Side-chain replacements in a minibinder against a DUF3052 family protein

The target was a DUF3052 family protein from an Acidimicrobiia bacterium, possibly a single domain of it. Its site centered on a beta strand, flanked by helices and loops bearing charged and nonpolar side chains.

Target sequence: MLAHQIGIRSGDRVCLINPPVSFAEKLGTFPDGAELVRPDAEAFDIAVCFAKTLDLLTERFEVIRQRITPRGSLWLAWPSASRDTDISFNRVQALGLTAGMVDNQVAWLDDGWRGLRFVVRTQNREAWPERTVVHSQYSKDLGSKS

Starting binder, 85 residues: MKEKKKIGEFEVTVEELPEEGDIVVEVKDKDGDVYVIGQMNANESKEAFLNRAKRNLPDYEEIVDEIGKVYEEAKKRYEEWKKKQ

A model of the two together, with the target as the first chain:
């Protein structure tokens, strides 16, 4: 099931932002205690955010990253197969990296929709979502966990 | 099926997920922090996977050859597996 591949675990609060029509069905059966929550919930363990333009993706990312728990993840998805989008892999990656996150996984989330999974850098978890460290040059601090 | 290997300070797993039509390579530390995941059905090149690993992994240069071999073997297994279907 797609839920397993995108990292949904038992008890996770899962938020979908502007998903394609059948996306929730494609996720399949959730692990025990995991549930979909509304975008206005205080916090998410996993968010999956879909957008067709860079401006929309950026706006949604800035709001949603503030509600991802320090050990949670955020998927940014874009219609990479379309020539009408101004979103590119490098631009999506830059959004996460400049916000103190790192991408750890790439996937197809739906037909024509590429996704990139971001997690909070270990060194940023204590003060998350306030950004203090960016770019891969700070990856050495991953050993100073939580 | 799930295979585990220690490479440097990391646990590297190769997991076959037949219900998802995938084979997944995962690199994590002993505390369970996941540094990089390679899904074979995502059609990511080895170079792209390793670039993400380089960004995320401490001591990447010491382990790049070994994780690269794991990724290549997983991709080869995935492609052979799909042919049998």
């Amino acid at each position: 099931m797609l839920a397993h591949q995108i990292g949904i675990r038992s008890g996770d609060r899962v938020c979908l932002i502007n998903p394609p029509v059948s996306f929730a069905e494609k996720l399949g059966t959730f692990p025990d205690g995991a549930e979909l929550v509304r975008p206005d919930a205080e916090a998410f363990d996993i968010a999956v955010c879909f957008a067709k333009t860079l401006d929309l993706l950026t706006e949604r990312f800035e709001v949603i990253r503030q509600r991802i728990t320090p050990r949670g993840s955020l998927w940014l998805a874009w219609p990479s197969a379309s020539r009408d989008t101004d979103i590119s892999f490098n631009r999506v990656q830059a959004l996460g990296l400049t916000a103190g996150m790192v991408d750890n996984q790439v996937a197809w989330l739906d037909d024509g929709w590429r996704g990139l999974r971001f997690v909070v850098r270990t060194q940023n978890r204590e003060a998350w979502p306030e950004r203090t460290v960016v770019h891969s040059q700070y990856s050495k601090d991953l050993g100073s966990k939580s | 099926m799930k295979e585990k290997k220690k490479i440097g300070e990391f646990e590297v797993t190769v997991e076959e997920l037949p219900e998802e039509g995938d084979i997944v390579v995962e690199v994590k530390d002993k505390d369970g922090d996941v540094y990089v995941i390679g899904q074979m059905n995502a059609n990511e090149s080895k170079e792209a996977f390793l670039n993400r690993a380089k960004r995320n992994l401490p001591d990447y240069e010491e382990i790049v050859d070994e994780i690269g071999k794991v990724y290549e073997e997983a991709k080869k297994r995935y492609e052979e597996w799909k042919k049998k279907q």

All structures and binding effects were computed, and none was measured.

Binder Ile37 paired backbone to backbone with target Asn104, while binder Arg52, Arg55 and Asn56 lay against target Leu97 and the stretch from Val102 to Gln105. Each mutant was compared with the parent sequence, meaning the best design up to that point.

Replacing Asn43 with Gln sent computed binding sharply down. This binder loop residue had only grazed target Arg114, and the mutant could not be placed on the target with confidence. So slight a contact did not explain the drop.

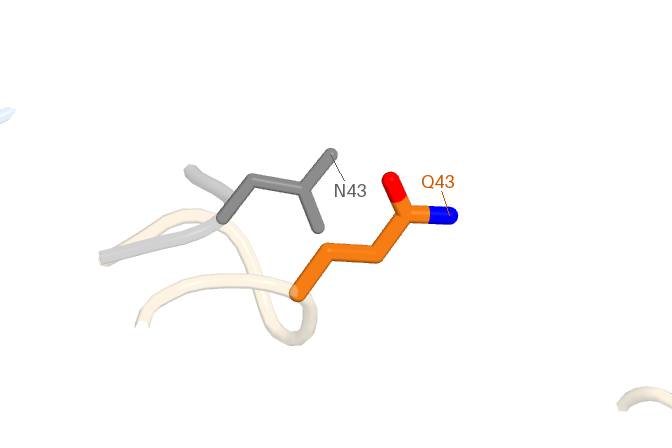
Asn43 to Gln on the parent's pose, with the old side chain gray and the new orange; target residues, blue elsewhere, are too distant to appear. Throughout, dashed lines are the polar contacts of just the one model drawn; the description keeps to bonds found in a majority of the models.

Asp22 to Asn, combined with Arg55 to Asn, ranked far worse. Binder Asp22 had hydrogen-bonded to target Gln5, and Arg55 had rested against target Leu97. Each replacement removed a charge, but with no reliable pose their effects could not be separated.

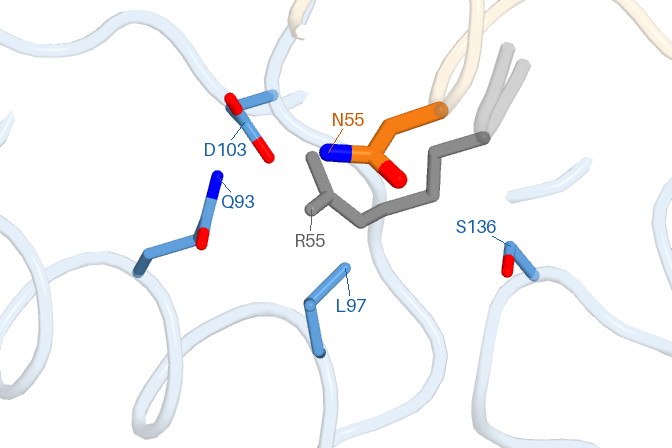
Arg55 to Asn on the parent's pose, with target Gln93, Leu97, Asp103 and Ser136.

With Glu16 to Asp, predicted affinity was much lower. This binder strand residue had no lasting target contact, and the mutant's pose was uncertain. Aspartate suits strands poorly, so the cost may have arisen within the binder.

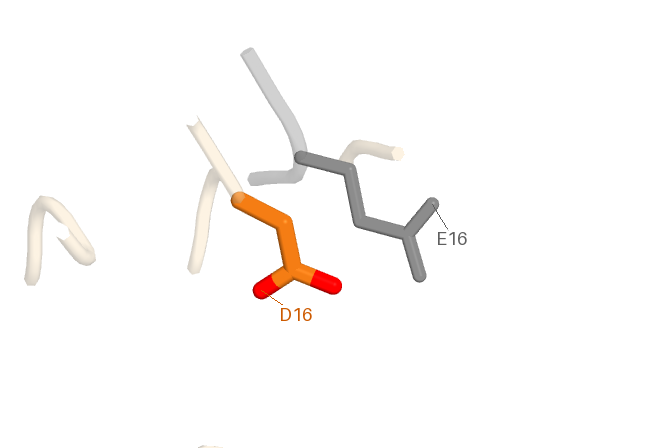
Glu16 to Asp on the parent's pose, with no target residue in range.

Asn43 to Gln together with Lys75 to Glu ranked better and became the parent sequence. The longer Gln43 hydrogen-bonded to target Trp108, and binder Arg55 gained a salt bridge and a hydrogen bond to target Asp103. Position 75, on the binder's second helix, made no steady contact before or after. Since Gln43 alone had fared badly, the charge reversal evidently mattered in this pairing, presumably indirectly.

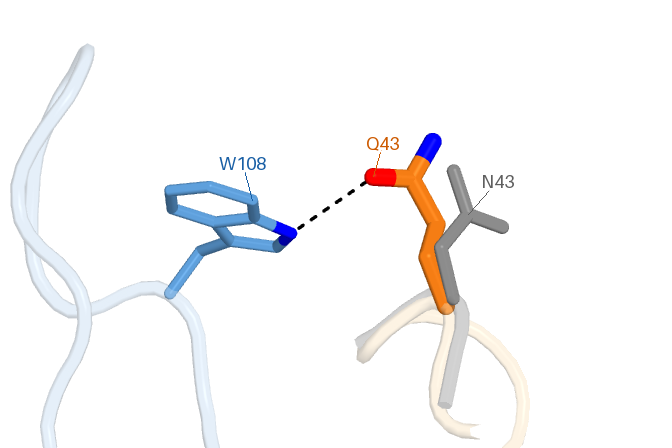
Asn43 to Gln, with target Trp108.

Computed binding went down when Ala42 was changed to Gly. The alanine's backbone had hydrogen-bonded to target Trp108 and Arg114. Glycine held neither, and the bond from neighboring Gln43 vanished too, perhaps because the binder loop became more flexible.

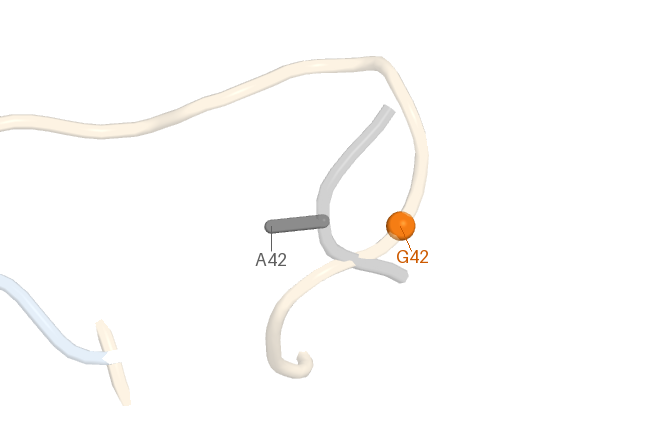
Ala42 to Gly, with the parent laid onto the new pose and no target residue in range.

Ala42 to Gln ranked far worse. Glutamine still bonded to target Trp108 and Arg114 and packed against Ala107, but binder Glu20 and Asp22 lost contacts with target Gln5, and Arg55 lost its bond to the target Asp103 backbone. Accommodating the larger residue may have shifted the binder.

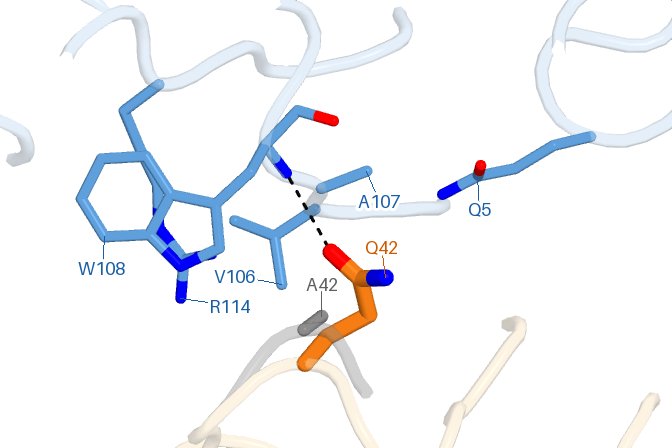
Ala42 to Gln, with target Gln5, Val106, Ala107, Trp108 and Arg114.

For Asp33 to Glu with Glu44 to Phe, predicted affinity was far lower. Binder Asp33 had formed salt bridges with target Arg71 and Arg125, and Glu44 had lain against target Val106. No dependable pose emerged, so either the longer acid or the bulky ring could have been responsible.

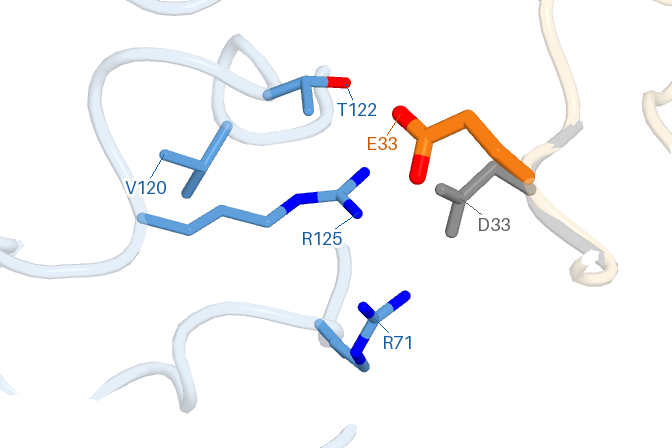
Asp33 to Glu on the parent's pose, with target Arg71, Val120, Thr122 and Arg125.

Arg55 to Ala brought computed binding steeply down. From the binder's first helix, the arginine had reached both the carboxylate and the backbone of target Asp103 while packing against Leu142. A methyl group offers neither that charge nor that reach, which probably explained why the pose became uncertain.

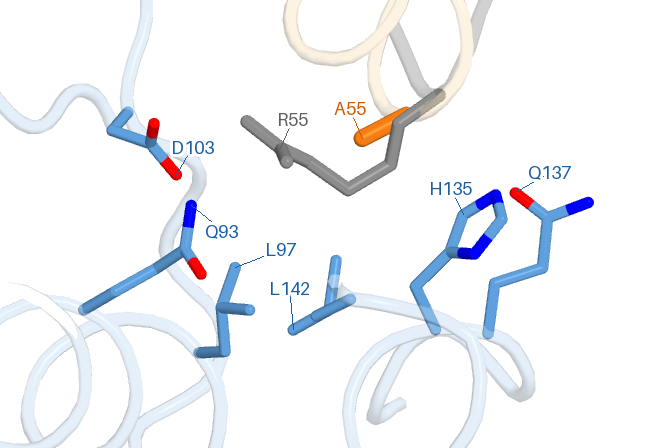
Arg55 to Ala on the parent's pose, with target Gln93, Leu97, Asp103, His135, Gln137 and Leu142.

Tyr35 to Phe left predicted affinity about the same, and the parent was retained. Either ring on this binder strand merely brushed target Asn104, suggesting that the hydroxyl contributed little.

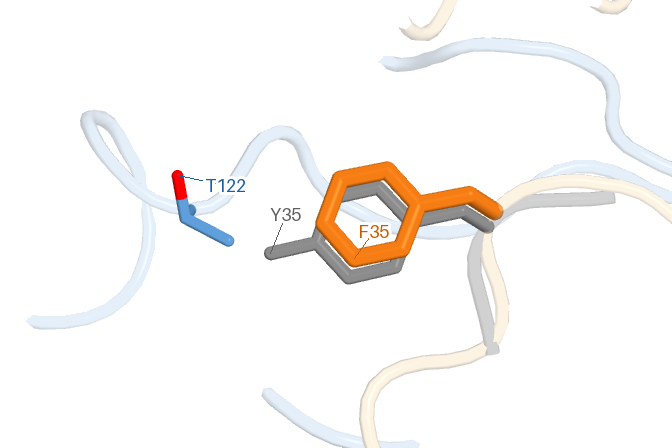
Tyr35 to Phe, with target Thr122.

The mutant carrying Leu17 to Lys and Glu79 to Lys ranked far worse. Binder Leu17 had packed against target His4, whereas lysine did not, and contacts with target Gln5 and Asn104 were also lost. Position 79 had no steady contact in either form. Lost nonpolar packing was a plausible cause, although the added positive charge at either position could have contributed.

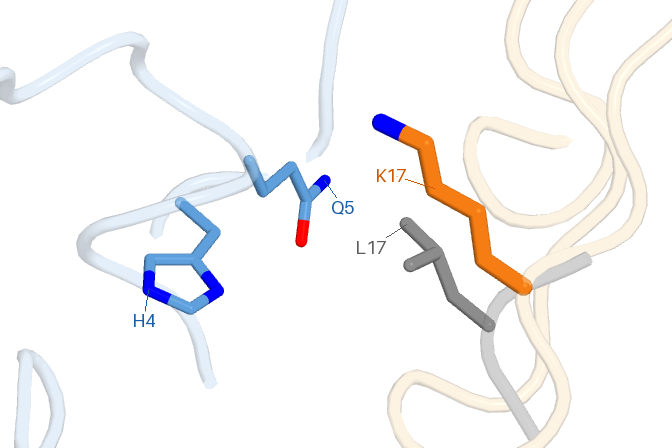
Leu17 to Lys, with target His4 and Gln5.

Tyr35 to Arg raised computed binding and was carried forward. Like tyrosine, arginine only skimmed target Asn104, and the hydrogen bonds from binder Asp22 to target Gln5 and from Arg55 to the target Asp103 backbone disappeared. The contacts did not account for the gain.

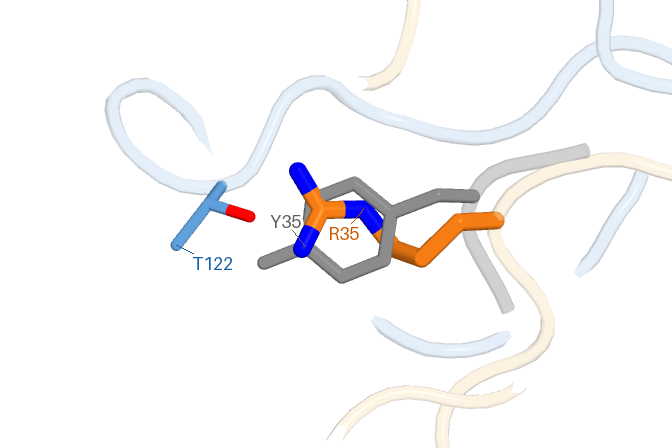
Tyr35 to Arg, with target Thr122.

Predicted affinity was lower for Glu15 to Asp with Ile37 to Phe. Binder position 15 lost its faint contact with target His4. Phe37 preserved the backbone pairing with target Asn104 and the packing on Gln105, so neither replacement stood out as the cause.

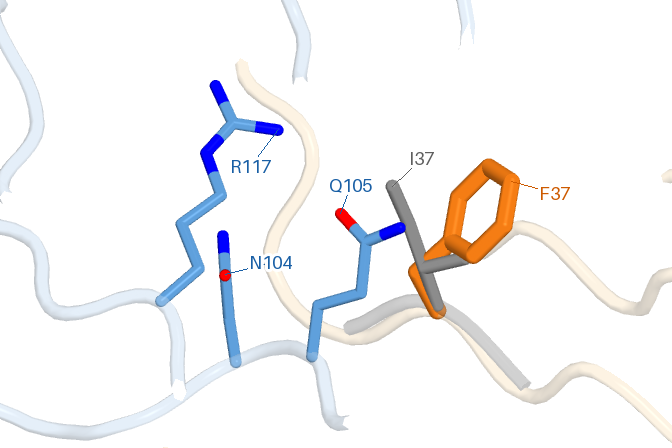
Ile37 to Phe, with target Asn104, Gln105 and Arg117.

Gln43 to Ser ranked about level with the parent and was not adopted. Serine kept a hydrogen bond to target Trp108, packed against it, and bonded through its backbone to target Arg114. A short polar residue apparently served as well as a long one.

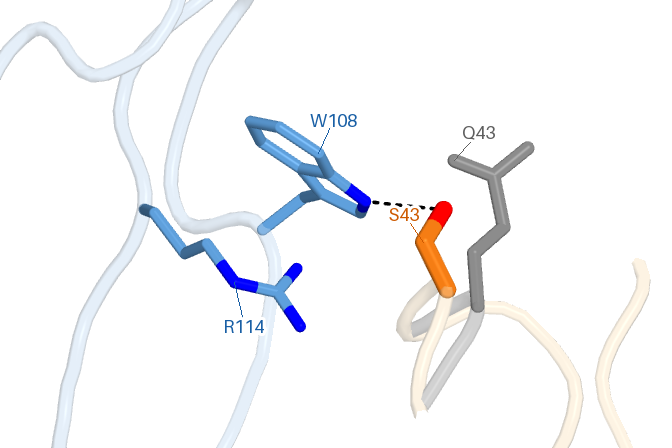
Gln43 to Ser, with target Trp108 and Arg114.

Glu15 to Val ranked worse. Like aspartate before it, valine lost the light touch on target His4. Glutamate's length may have helped, though the contact was too marginal to establish this.

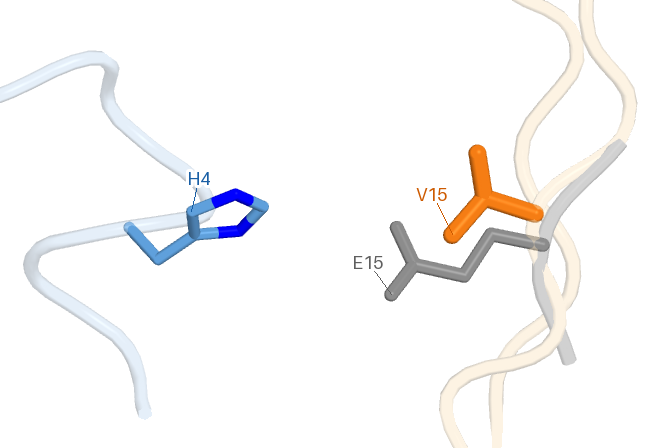
Glu15 to Val, with target His4.

With Lys30 to Met and Glu44 to Val, predicted affinity was higher, and this mutant became the parent sequence. Binder position 30 had no steady target contact either way. Val44 packed against target Val106 as glutamate had, arguably a better match for that nonpolar side chain. Binder Val36 now packed on target Asn104, and Arg52 gained a salt bridge to target Asp103, while Ala42 left Val106 and Arg52 left Gln105. Neither replacement was tested alone.

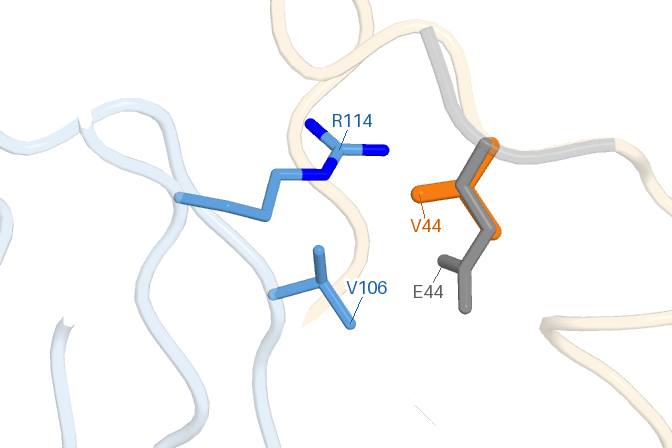
Glu44 to Val, with target Val106 and Arg114.

Glu20 to Thr with Arg35 to Ser drove computed binding far down, leaving no trustworthy pose. Binder Glu20 had hydrogen-bonded to the backbone of target Met1 and packed against Met1 and Gln5, while Arg35 had grazed target Asn104, Thr122 and Asp141. Both side chains were shortened, and either loss of reach might have mattered.

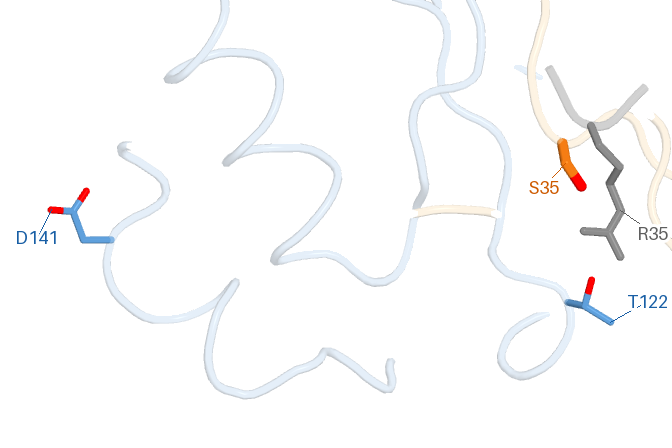
Arg35 to Ser on the parent's pose, with target Thr122 and Asp141.

The best design therefore carried Met30, Arg35, Gln43, Val44 and Glu75. It ranked far better than the start, and its interface was predicted with confidence.

Final sequence: MKEKKKIGEFEVTVEELPEEGDIVVEVKDMDGDVRVIGQMNAQVSKEAFLNRAKRNLPDYEEIVDEIGKVYEEAEKRYEEWKKKQ

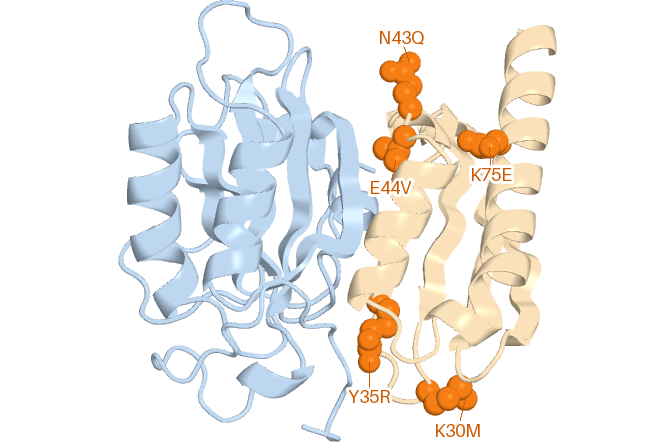
The final complex, with the target pale blue, the binder pale orange and the replaced side chains as orange spheres.

The predictions favored a binder that paired its backbone at Ile37 with target Asn104 and surrounded that pairing with complementary side chains. Around the target's central strand, binder Arg52 formed a salt bridge with Asp103, Asn56 and Gln39 supplied hydrogen bonds, and Val36 and Val44 provided nonpolar packing. Arg55 appeared important, although in the final complex it met target Leu97 and the Asp141 backbone instead of Asp103. Binder acids held the periphery: Glu20 and Asp22 at target Met1 and Gln5, Asp33 at Arg71 and Arg125, and Glu61 at Lys140.

The predictions also favored alanine at binder position 42, glutamine or serine at 43 alongside Glu75, and arginine over an aromatic ring at 35. They argued against glycine or glutamine at 42, truncating Arg55, and shortening Glu15 or Glu16. Less certainly, since the evidence came from paired replacements, they discouraged lysine at 17 and shorter side chains at 20.